# Antibody design against a DUF192 domain-containing protein

The target is a DUF192 domain-containing protein from Mycoplasmopsis arginini.

Target sequence: MNITIGGKNIPGEYLTNPEDIQRGMMGRTSLDGCMVFKMSRGHHSFWMKNCLIPLDIVFVLNGRVTQIHRDCPPPDVHRMNPPRYTGIGDHVIEFEGGTCPDVKVGDKVGIYP

Starting antibody Fv, numbered sequentially along each chain: VH: EVQLVESGGGLVQPGGSLRLSCAASGFTFSDYFMSWVRQAPGKGLEWVSVINMNGGAYYADSVKGRFTISRHNSKNTLYLQMNSLRAEDTAVYYCARGVVYFDVWGQGTTVTVSS VL: DIVMTQSPSFLSASVGDRVTITCRASQGIRRFRLAWYQQKPGKAPKLLIYAADKLESGVPSRFSGSGSGTEFTLTISSLQPEDFATYYCQQLTRSNRSTFGQGTKLEIK

Predicted starting complex, target first:
Amino acid sequence: MNITIGGKNIPGEYLTNPEDIQRGMMGRTSLDGCMVFKMSRGHHSFWMKNCLIPLDIVFVLNGRVTQIHRDCPPPDVHRMNPPRYTGIGDHVIEFEGGTCPDVKVGDKVGIYP
Amino acid sequence: EVQLVESGGGLVQPGGSLRLSCAASGFTFSDYFMSWVRQAPGKGLEWVSVINMNGGAYYADSVKGRFTISRHNSKNTLYLQMNSLRAEDTAVYYCARGVVYFDVWGQGTTVTVSS
Amino acid sequence: DIVMTQSPSFLSASVGDRVTITCRASQGIRRFRLAWYQQKPGKAPKLLIYAADKLESGVPSRFSGSGSGTEFTLTISSLQPEDFATYYCQQLTRSNRSTFGQGTKLEIK
């Protein structure tokens, strides 16, 4: 599968079932391209539990960017209340931290399963 | 308190075998990659091997085919089976927690390969 | 594999000095993949800096890290007697293979 975002064509993994979505990037030390999460339309809250590398987290609704969280760090074991990364969408796209193209809320995203 | 304690080092002849163990405590062992790092006398640190939470393993070229990393998650124990040992395998062997970086280290166990 | 080369290999300095140790990677690496360790004689290594510039808990603030791409530095802003040690940089490749620099031995005059 692939996406188009920021004028770039990026290959990715497409996650549609609940078990794959829950696992996400847990235990991964790299990500080539992106990881695309198919979600129900609505408000979603992501966190970095068991993630080992920083991630860019992009929320998409109807093929448009709705929220961008850049360079989200792996969990700090000393933090009692880790941050949640939220947005409204029907998809979420993750990139290795710092690799998401330079895009803004409202920009087009093409998602090709 | 987070701790790693290595054991099983000793004196062994070239071509021999040895099994190292690392007992982990104070953290959820099954949530972490675990690594072995060695240091020859008077030399720098050399990464040896890493094992992921599900048993997937990676090795330095210098030990691949001779060493086997393994883990027993319910016993909180990491292992290194060392076969076909050579003089250049002589080192202090450290158990280390992590993969991207190593935030917890054991005290090390000494392996000496000599005739 | 990515070769990590430290400079200098040996460094002699006085208490209170500012010390800089450099680590060069044979290929560009992302900052999150770079760490620094301190090892005192007869002891296990200790993590100082992770993700190139983040200070590990309990490490004195006189230690700092910087750099990107192929060049990274560890700085001790005011050298203390307890900083006599060997320092190593380390990185993780995308294929889960780790490499260390050869080390920098810091001696205090």

All structures and binding outcomes here are computed, and none has been tested by experiment.

## 1. Light-chain R33L

Problem: What happens when R33L puts a leucine in light-chain CDR-L1?

Solution: The mutant scores far below the starting design, which remains the running best. Light-chain R33 hydrogen-bonds to the backbone of target T29 and forms a salt bridge with target E96. Leucine's side chain can do neither, and the mutant cannot be placed reliably on the target. The position probably needs arginine's long reach and polar tip.

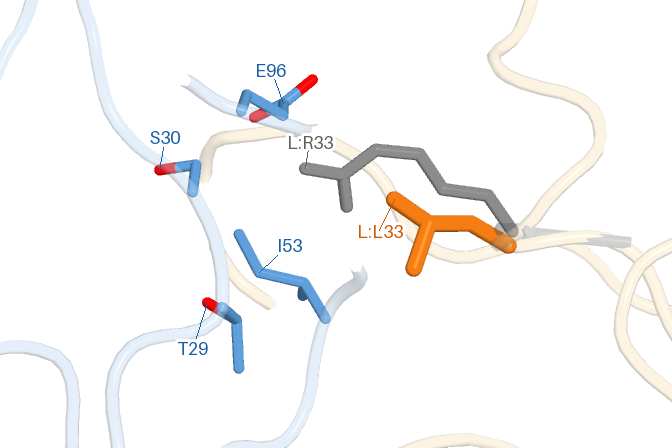
Light-chain R33L, laid onto the earlier design's pose near target T29, S30, I53 and E96, with the old side chain gray, the new one orange and target residues blue. Throughout, dashed lines are the polar contacts of just the one model drawn; the description keeps to bonds found in a majority of the models.

## 2. Heavy-chain V99P

Problem: How does V99P, in heavy-chain CDR-H3, affect the complex?

Solution: Predicted affinity decreases sharply, and the swap is dropped. Heavy-chain V99 rests against target T29, while the proline mutant has no dependable binding pose. Proline is also small and nonpolar, but it restricts the backbone and lacks an amide hydrogen, so it may distort the loop.

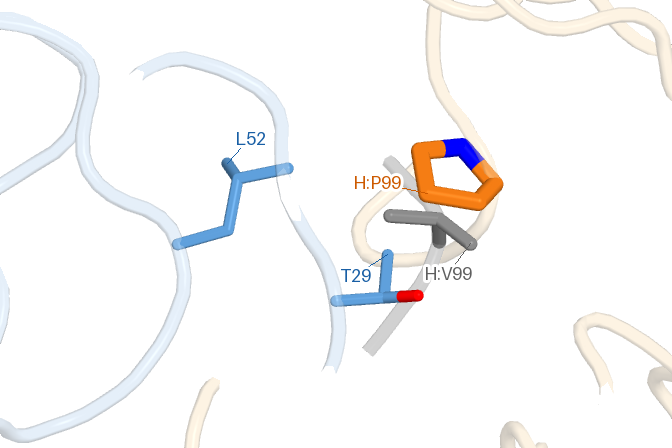
Heavy-chain V99P beside target T29 and L52.

## 3. Light-chain R33Q+L92I

Problem: What comes of R33Q+L92I, in light-chain CDR-L1 and CDR-L3?

Solution: The pair is predicted to bind much more weakly, so neither swap is kept. Light-chain R33 and L92 both meet target T29 in the running best, but the mutant's placement is uncertain. Glutamine is shorter than arginine and uncharged, and isoleucine branches closer to the backbone than leucine. Losing the arginine could be enough, given mutant 1, though the two effects cannot be separated.

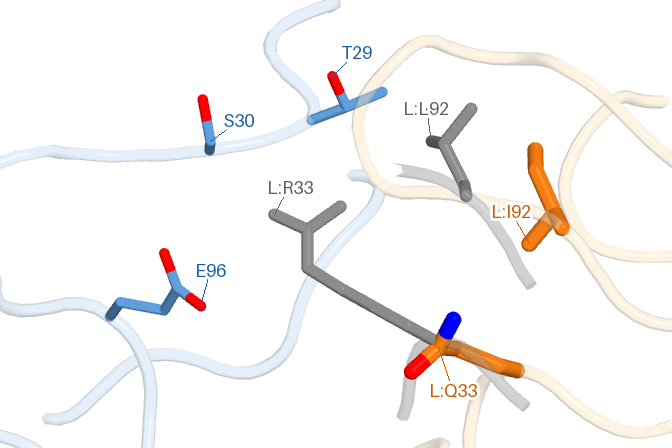
Light-chain R33Q+L92I with target T29, S30 and E96.

## 4. Heavy-chain Y32Q + light-chain N96Y

Problem: How does the antibody fare with heavy-chain Y32Q + light-chain N96Y, in CDR-H1 and CDR-L3?

Solution: The modelled interaction gets far weaker, and the starting design stays ahead. Heavy-chain Y32 only grazes target V77, whereas light-chain N96 fits against target T29 and hydrogen-bonds to it. No trustworthy pose emerges for the mutant. A bulky tyrosine in place of that asparagine is the likelier cause, but it is not tested alone.

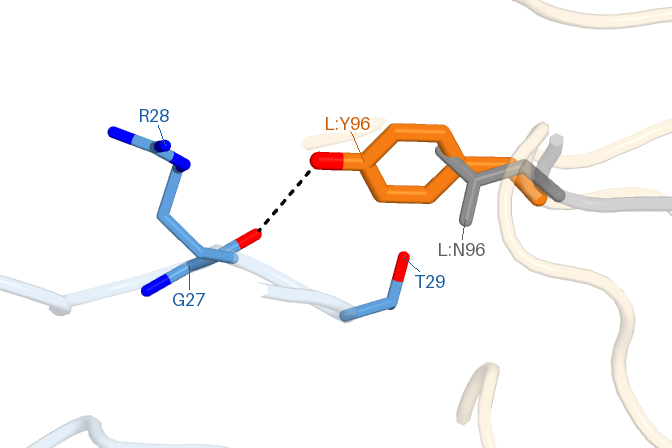
Light-chain N96Y near target G27, R28 and T29.

## 5. Heavy-chain V100L

Problem: What does lengthening a heavy-chain CDR-H3 side chain with V100L do?

Solution: This mutant is predicted to bind more tightly and becomes the running best. Heavy-chain V100 only brushes target T29, L52 and I53, while leucine settles against L52. The extra carbon seems to let a flexible, nonpolar side chain reach the hydrophobic surface that valine falls short of.

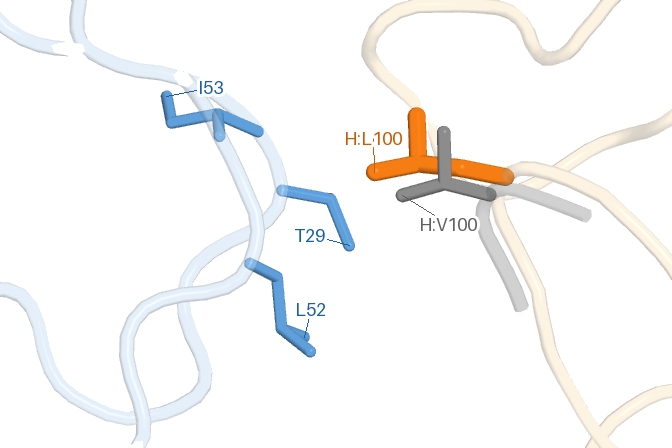
Heavy-chain V100L among target T29, L52 and I53.

## 6. Heavy-chain Y101K + light-chain K54R

Problem: What follows from heavy-chain Y101K + light-chain K54R, in CDR-H3 and CDR-L2?

Solution: Predicted affinity increases, and both swaps join the running best. Neither position touches the target consistently, before or after, and heavy-chain V99 even loses its contact with target T29. The contacts do not explain the gain, and this mutant cannot show which swap supplies it.

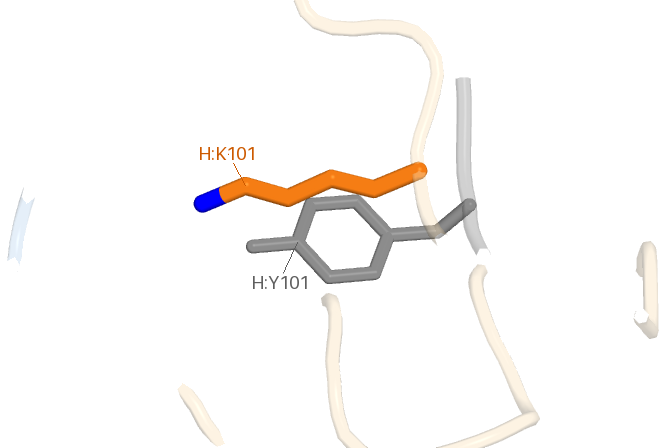
Heavy-chain Y101K, with no target residue close enough to be drawn.

## 7. Heavy-chain F33W

Problem: What is the effect of a larger aromatic ring, F33W, in heavy-chain CDR-H1?

Solution: The swap is predicted to stabilize the complex and is carried forward. In the running best, heavy-chain F33 lies against target T29 and L52. Tryptophan keeps T29, gives up L52 and hydrogen-bonds to the backbone of target G27. Its ring NH, which phenylalanine lacks, plausibly accounts for the gain. Elsewhere, heavy-chain V99 regains its contact with target T29, and light-chain R94 stops leaning on target S30.

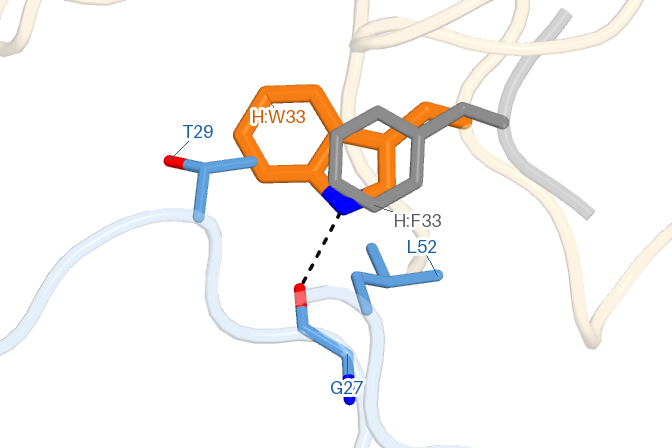
Heavy-chain F33W next to target G27, T29 and L52.

## 8. Light-chain R54K

Problem: What if R54K restores the original lysine in light-chain CDR-L2?

Solution: Predicted affinity is essentially unchanged, so the running best keeps its arginine. Light-chain R54 now skims target P73 and P74, and lysine makes no lasting contact. Either basic residue appears to serve, which suggests that heavy-chain Y101K may be the more useful swap in mutant 6.

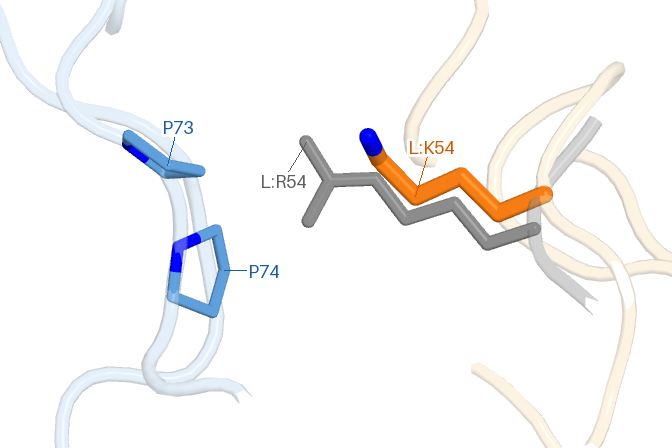
Light-chain R54K near target P73 and P74.

## 9. Light-chain F32H+S57T

Problem: How does F32H+S57T, in light-chain CDR-L1 and CDR-L2, compare with the running best?

Solution: It scores about level and is not adopted. Light-chain F32 lies against target I53, P54 and E96, and histidine retains I53 and P54. Light-chain S57 makes only glancing contact with target H78 by this stage, and threonine has no steady partner. A smaller flat ring seems able to cover the hydrophobic patch, although the two swaps could offset each other.

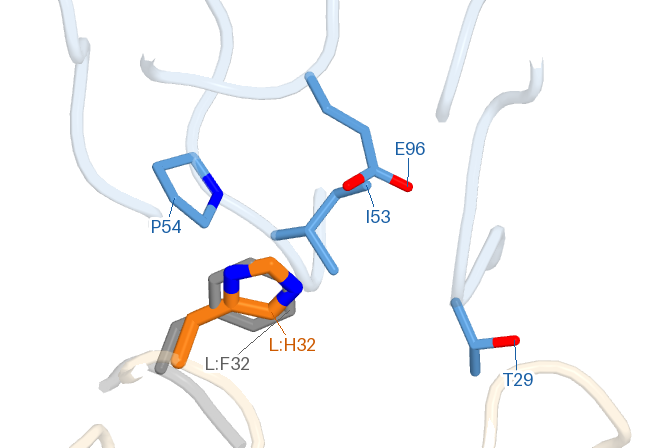
Light-chain F32H with target T29, I53, P54 and E96.

## 10. Heavy-chain L100F + light-chain F32G

Problem: What results from heavy-chain L100F + light-chain F32G, which adds a ring to CDR-H3 and removes one from CDR-L1?

Solution: The combination is predicted to destabilize the complex severely and is discarded. Heavy-chain L100 and light-chain F32 together cover target L52, I53 and P54, and the mutant finds no convincing pose. Glycine leaves no side chain to cover I53 and P54, while a rigid phenylalanine may fit poorly beside L52. Either swap or both could be responsible.

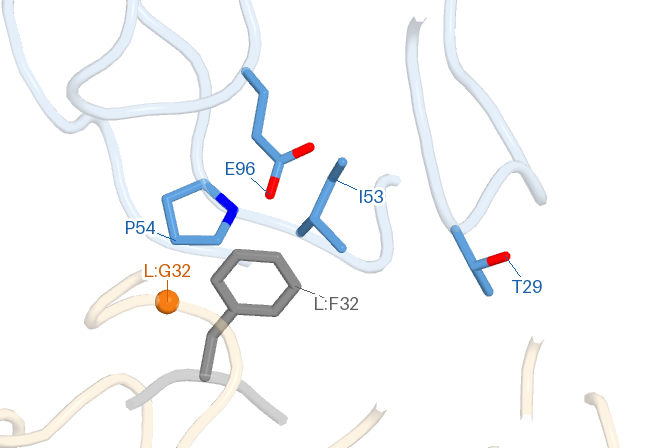
Light-chain F32G beside target T29, I53, P54 and E96.

## 11. Heavy-chain L100R + light-chain S57G

Problem: How does the complex respond to heavy-chain L100R + light-chain S57G, in CDR-H3 and CDR-L2?

Solution: Predicted affinity decreases steeply, and the running best stands. Like leucine, heavy-chain R100 touches target L52, and it also hydrogen-bonds to that residue's backbone and reaches target P74. Heavy-chain W33 picks up L52 too, while light-chain G57 grazes target H78 just as serine does. The added contacts do not explain the loss. Burying a charge on a hydrophobic surface may be costly, but the glycine's share is unknown.

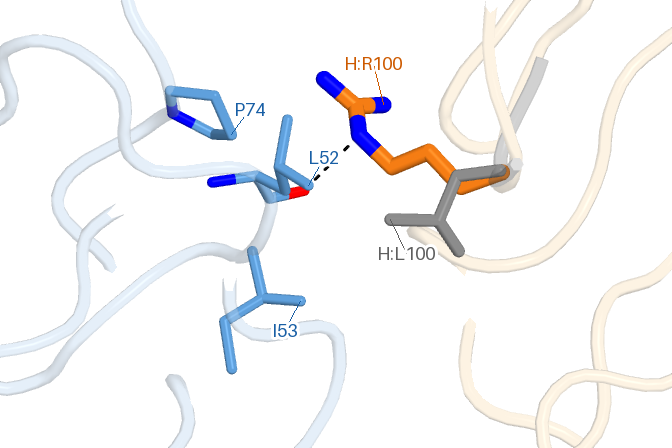
Heavy-chain L100R near target L52, I53 and P74.

## 12. Light-chain S57H

Problem: What does S57H do in light-chain CDR-L2?

Solution: The modelled interaction gets stronger, making this the new running best. Where light-chain S57 hardly reaches target H78, histidine sits firmly against it. The ring probably offers a broader contact surface than serine, threonine or glycine can at this position.

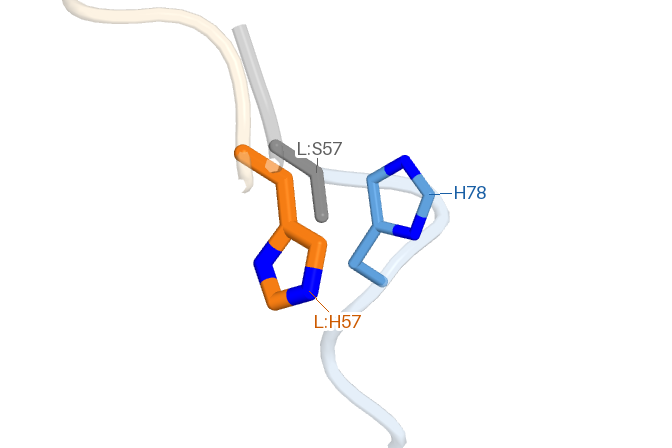
Light-chain S57H next to target H78.

## 13. Heavy-chain L100E

Problem: What happens when L100E brings an acidic side chain into heavy-chain CDR-H3?

Solution: The mutant is predicted to bind far more weakly, so leucine stays. Glutamate still lies against target L52, so the contact alone does not account for the drop. A likely cost is stripping water from a carboxylate beside a nonpolar residue. Together with mutant 11, this suggests that either charge is unwelcome here.

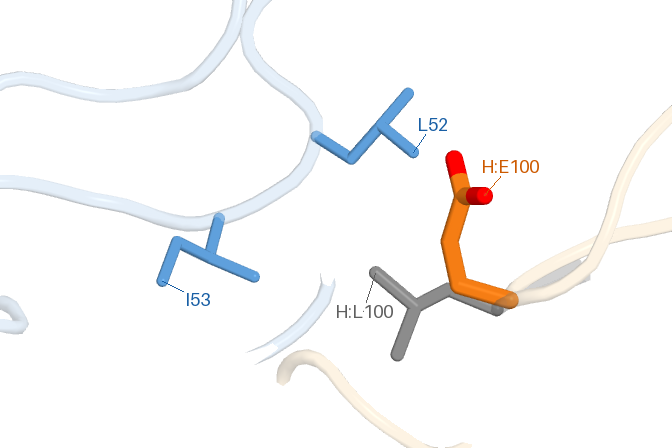
Heavy-chain L100E beside target L52 and I53.

## 14. Heavy-chain V99E

Problem: How does glutamate fare one position earlier in CDR-H3, as heavy-chain V99E?

Solution: It scores far below the running best and is set aside. Heavy-chain V99 touches target T29, but glutamate meets target L52 instead, as does heavy-chain W33 in this mutant. This again puts a charge against a hydrophobic side chain. Considering proline as well, the site seems to prefer a compact nonpolar residue with an ordinary backbone.

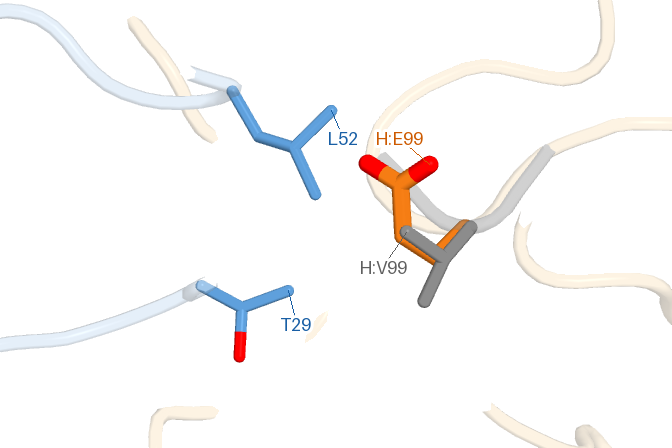
Heavy-chain V99E with target T29 and L52.

## 15. Heavy-chain L100M

Problem: What changes with L100M in heavy-chain CDR-H3?

Solution: The modelled interaction is about as strong as before, and leucine is retained. Methionine contacts target T29 and I53 where leucine contacts target L52. A flexible, nonpolar side chain longer than valine apparently has more than one way to fill this space.

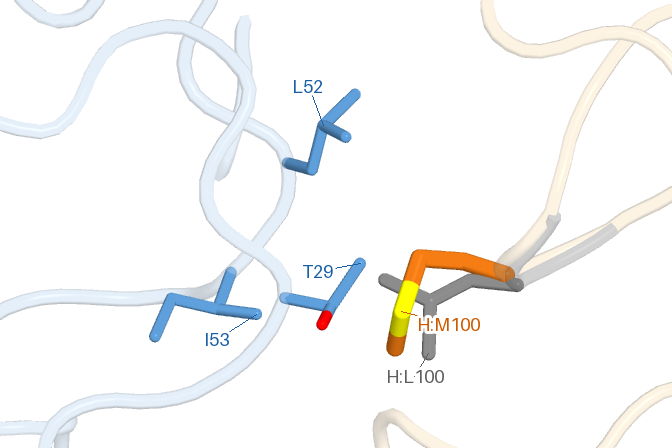
Heavy-chain L100M among target T29, L52 and I53.

## 16. Heavy-chain Y32S

Problem: What is the effect of shrinking a heavy-chain CDR-H1 side chain with Y32S?

Solution: Predicted affinity holds roughly steady, and the swap is not taken up. Neither tyrosine nor serine keeps a regular contact with the target. The ring appears dispensable, which supports, without proving, the idea that light-chain N96Y causes the loss in mutant 4.

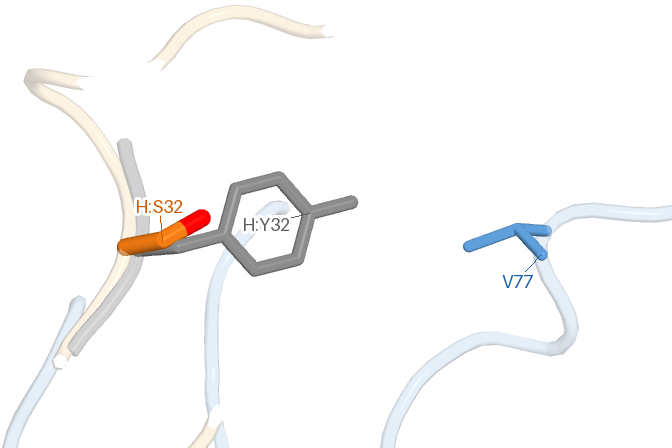
Heavy-chain Y32S near target V77.

## 17. Light-chain R33N

Problem: What does R33N, a short polar replacement in light-chain CDR-L1, do?

Solution: The swap is predicted to destabilize the complex greatly and is not kept. In the running best, light-chain R33 still hydrogen-bonds to the backbone of target T29, though it no longer forms its salt bridge. Asparagine makes no stable contact. In addition, light-chain R30 loses its hydrogen bond to the backbone of target G97, and light-chain F32 comes away from target E96. Arginine thus seems to anchor the surrounding loop, consistent with the leucine and glutamine mutants.

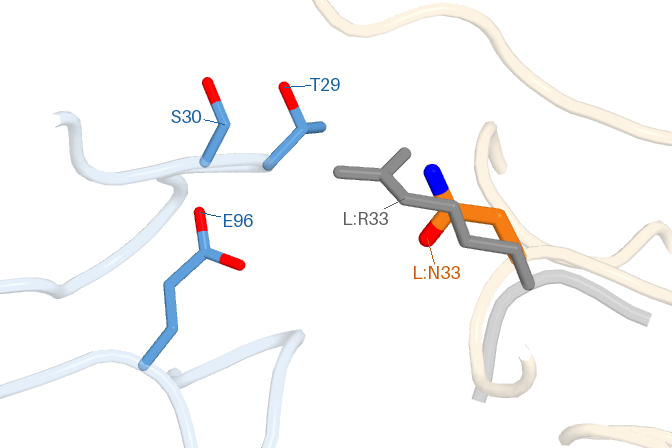
Light-chain R33N with target T29, S30 and E96.

## The final design

Mutant 12 is the best overall, combining heavy-chain F33W+V100L+Y101K with light-chain K54R+S57H. It scores far above the starting design, and its interface is predicted with confidence.

Final sequence: VH: EVQLVESGGGLVQPGGSLRLSCAASGFTFSDYWMSWVRQAPGKGLEWVSVINMNGGAYYADSVKGRFTISRHNSKNTLYLQMNSLRAEDTAVYYCARGVLKFDVWGQGTTVTVSS VL: DIVMTQSPSFLSASVGDRVTITCRASQGIRRFRLAWYQQKPGKAPKLLIYAADRLEHGVPSRFSGSGSGTEFTLTISSLQPEDFATYYCQQLTRSNRSTFGQGTKLEIK

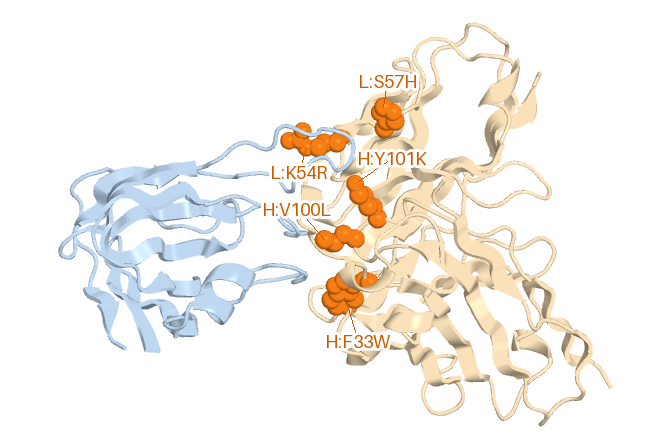
The whole final complex, with the target pale blue, the antibody pale orange and the side chains that differ from the start as orange spheres.

## What does this target want from a binder?

The predictions favor a close fit around target T29. Heavy-chain W33 and V99 and light-chain L92 surround it, while light-chain N96 and R33 hydrogen-bond to it. Tryptophan suits heavy-chain position 33, where it also bonds to the backbone of target G27, a residue that heavy-chain M53 rests against.

The target's acidic residues are met by arginines, with light-chain R30 pairing with target E96 and light-chain R94 with target D32 and E96. Neither arginine is varied, so their value is inferred from contacts alone.

At the hydrophobic stretch of target L52, I53 and P54, the predictions favor leucine or methionine at heavy-chain position 100 and a flat ring at light-chain position 32. Histidine at light-chain position 57 adds packing against target H78. Heavy-chain K101 comes with a predicted gain that contacts do not explain, while heavy-chain position 32 and light-chain position 54 appear tolerant.

The predictions argue against replacing light-chain R33, putting proline or glutamate at heavy-chain position 99, or placing a charge at heavy-chain position 100. Tyrosine at light-chain position 96 and glycine at light-chain position 32 also look risky, although each is seen only alongside another swap.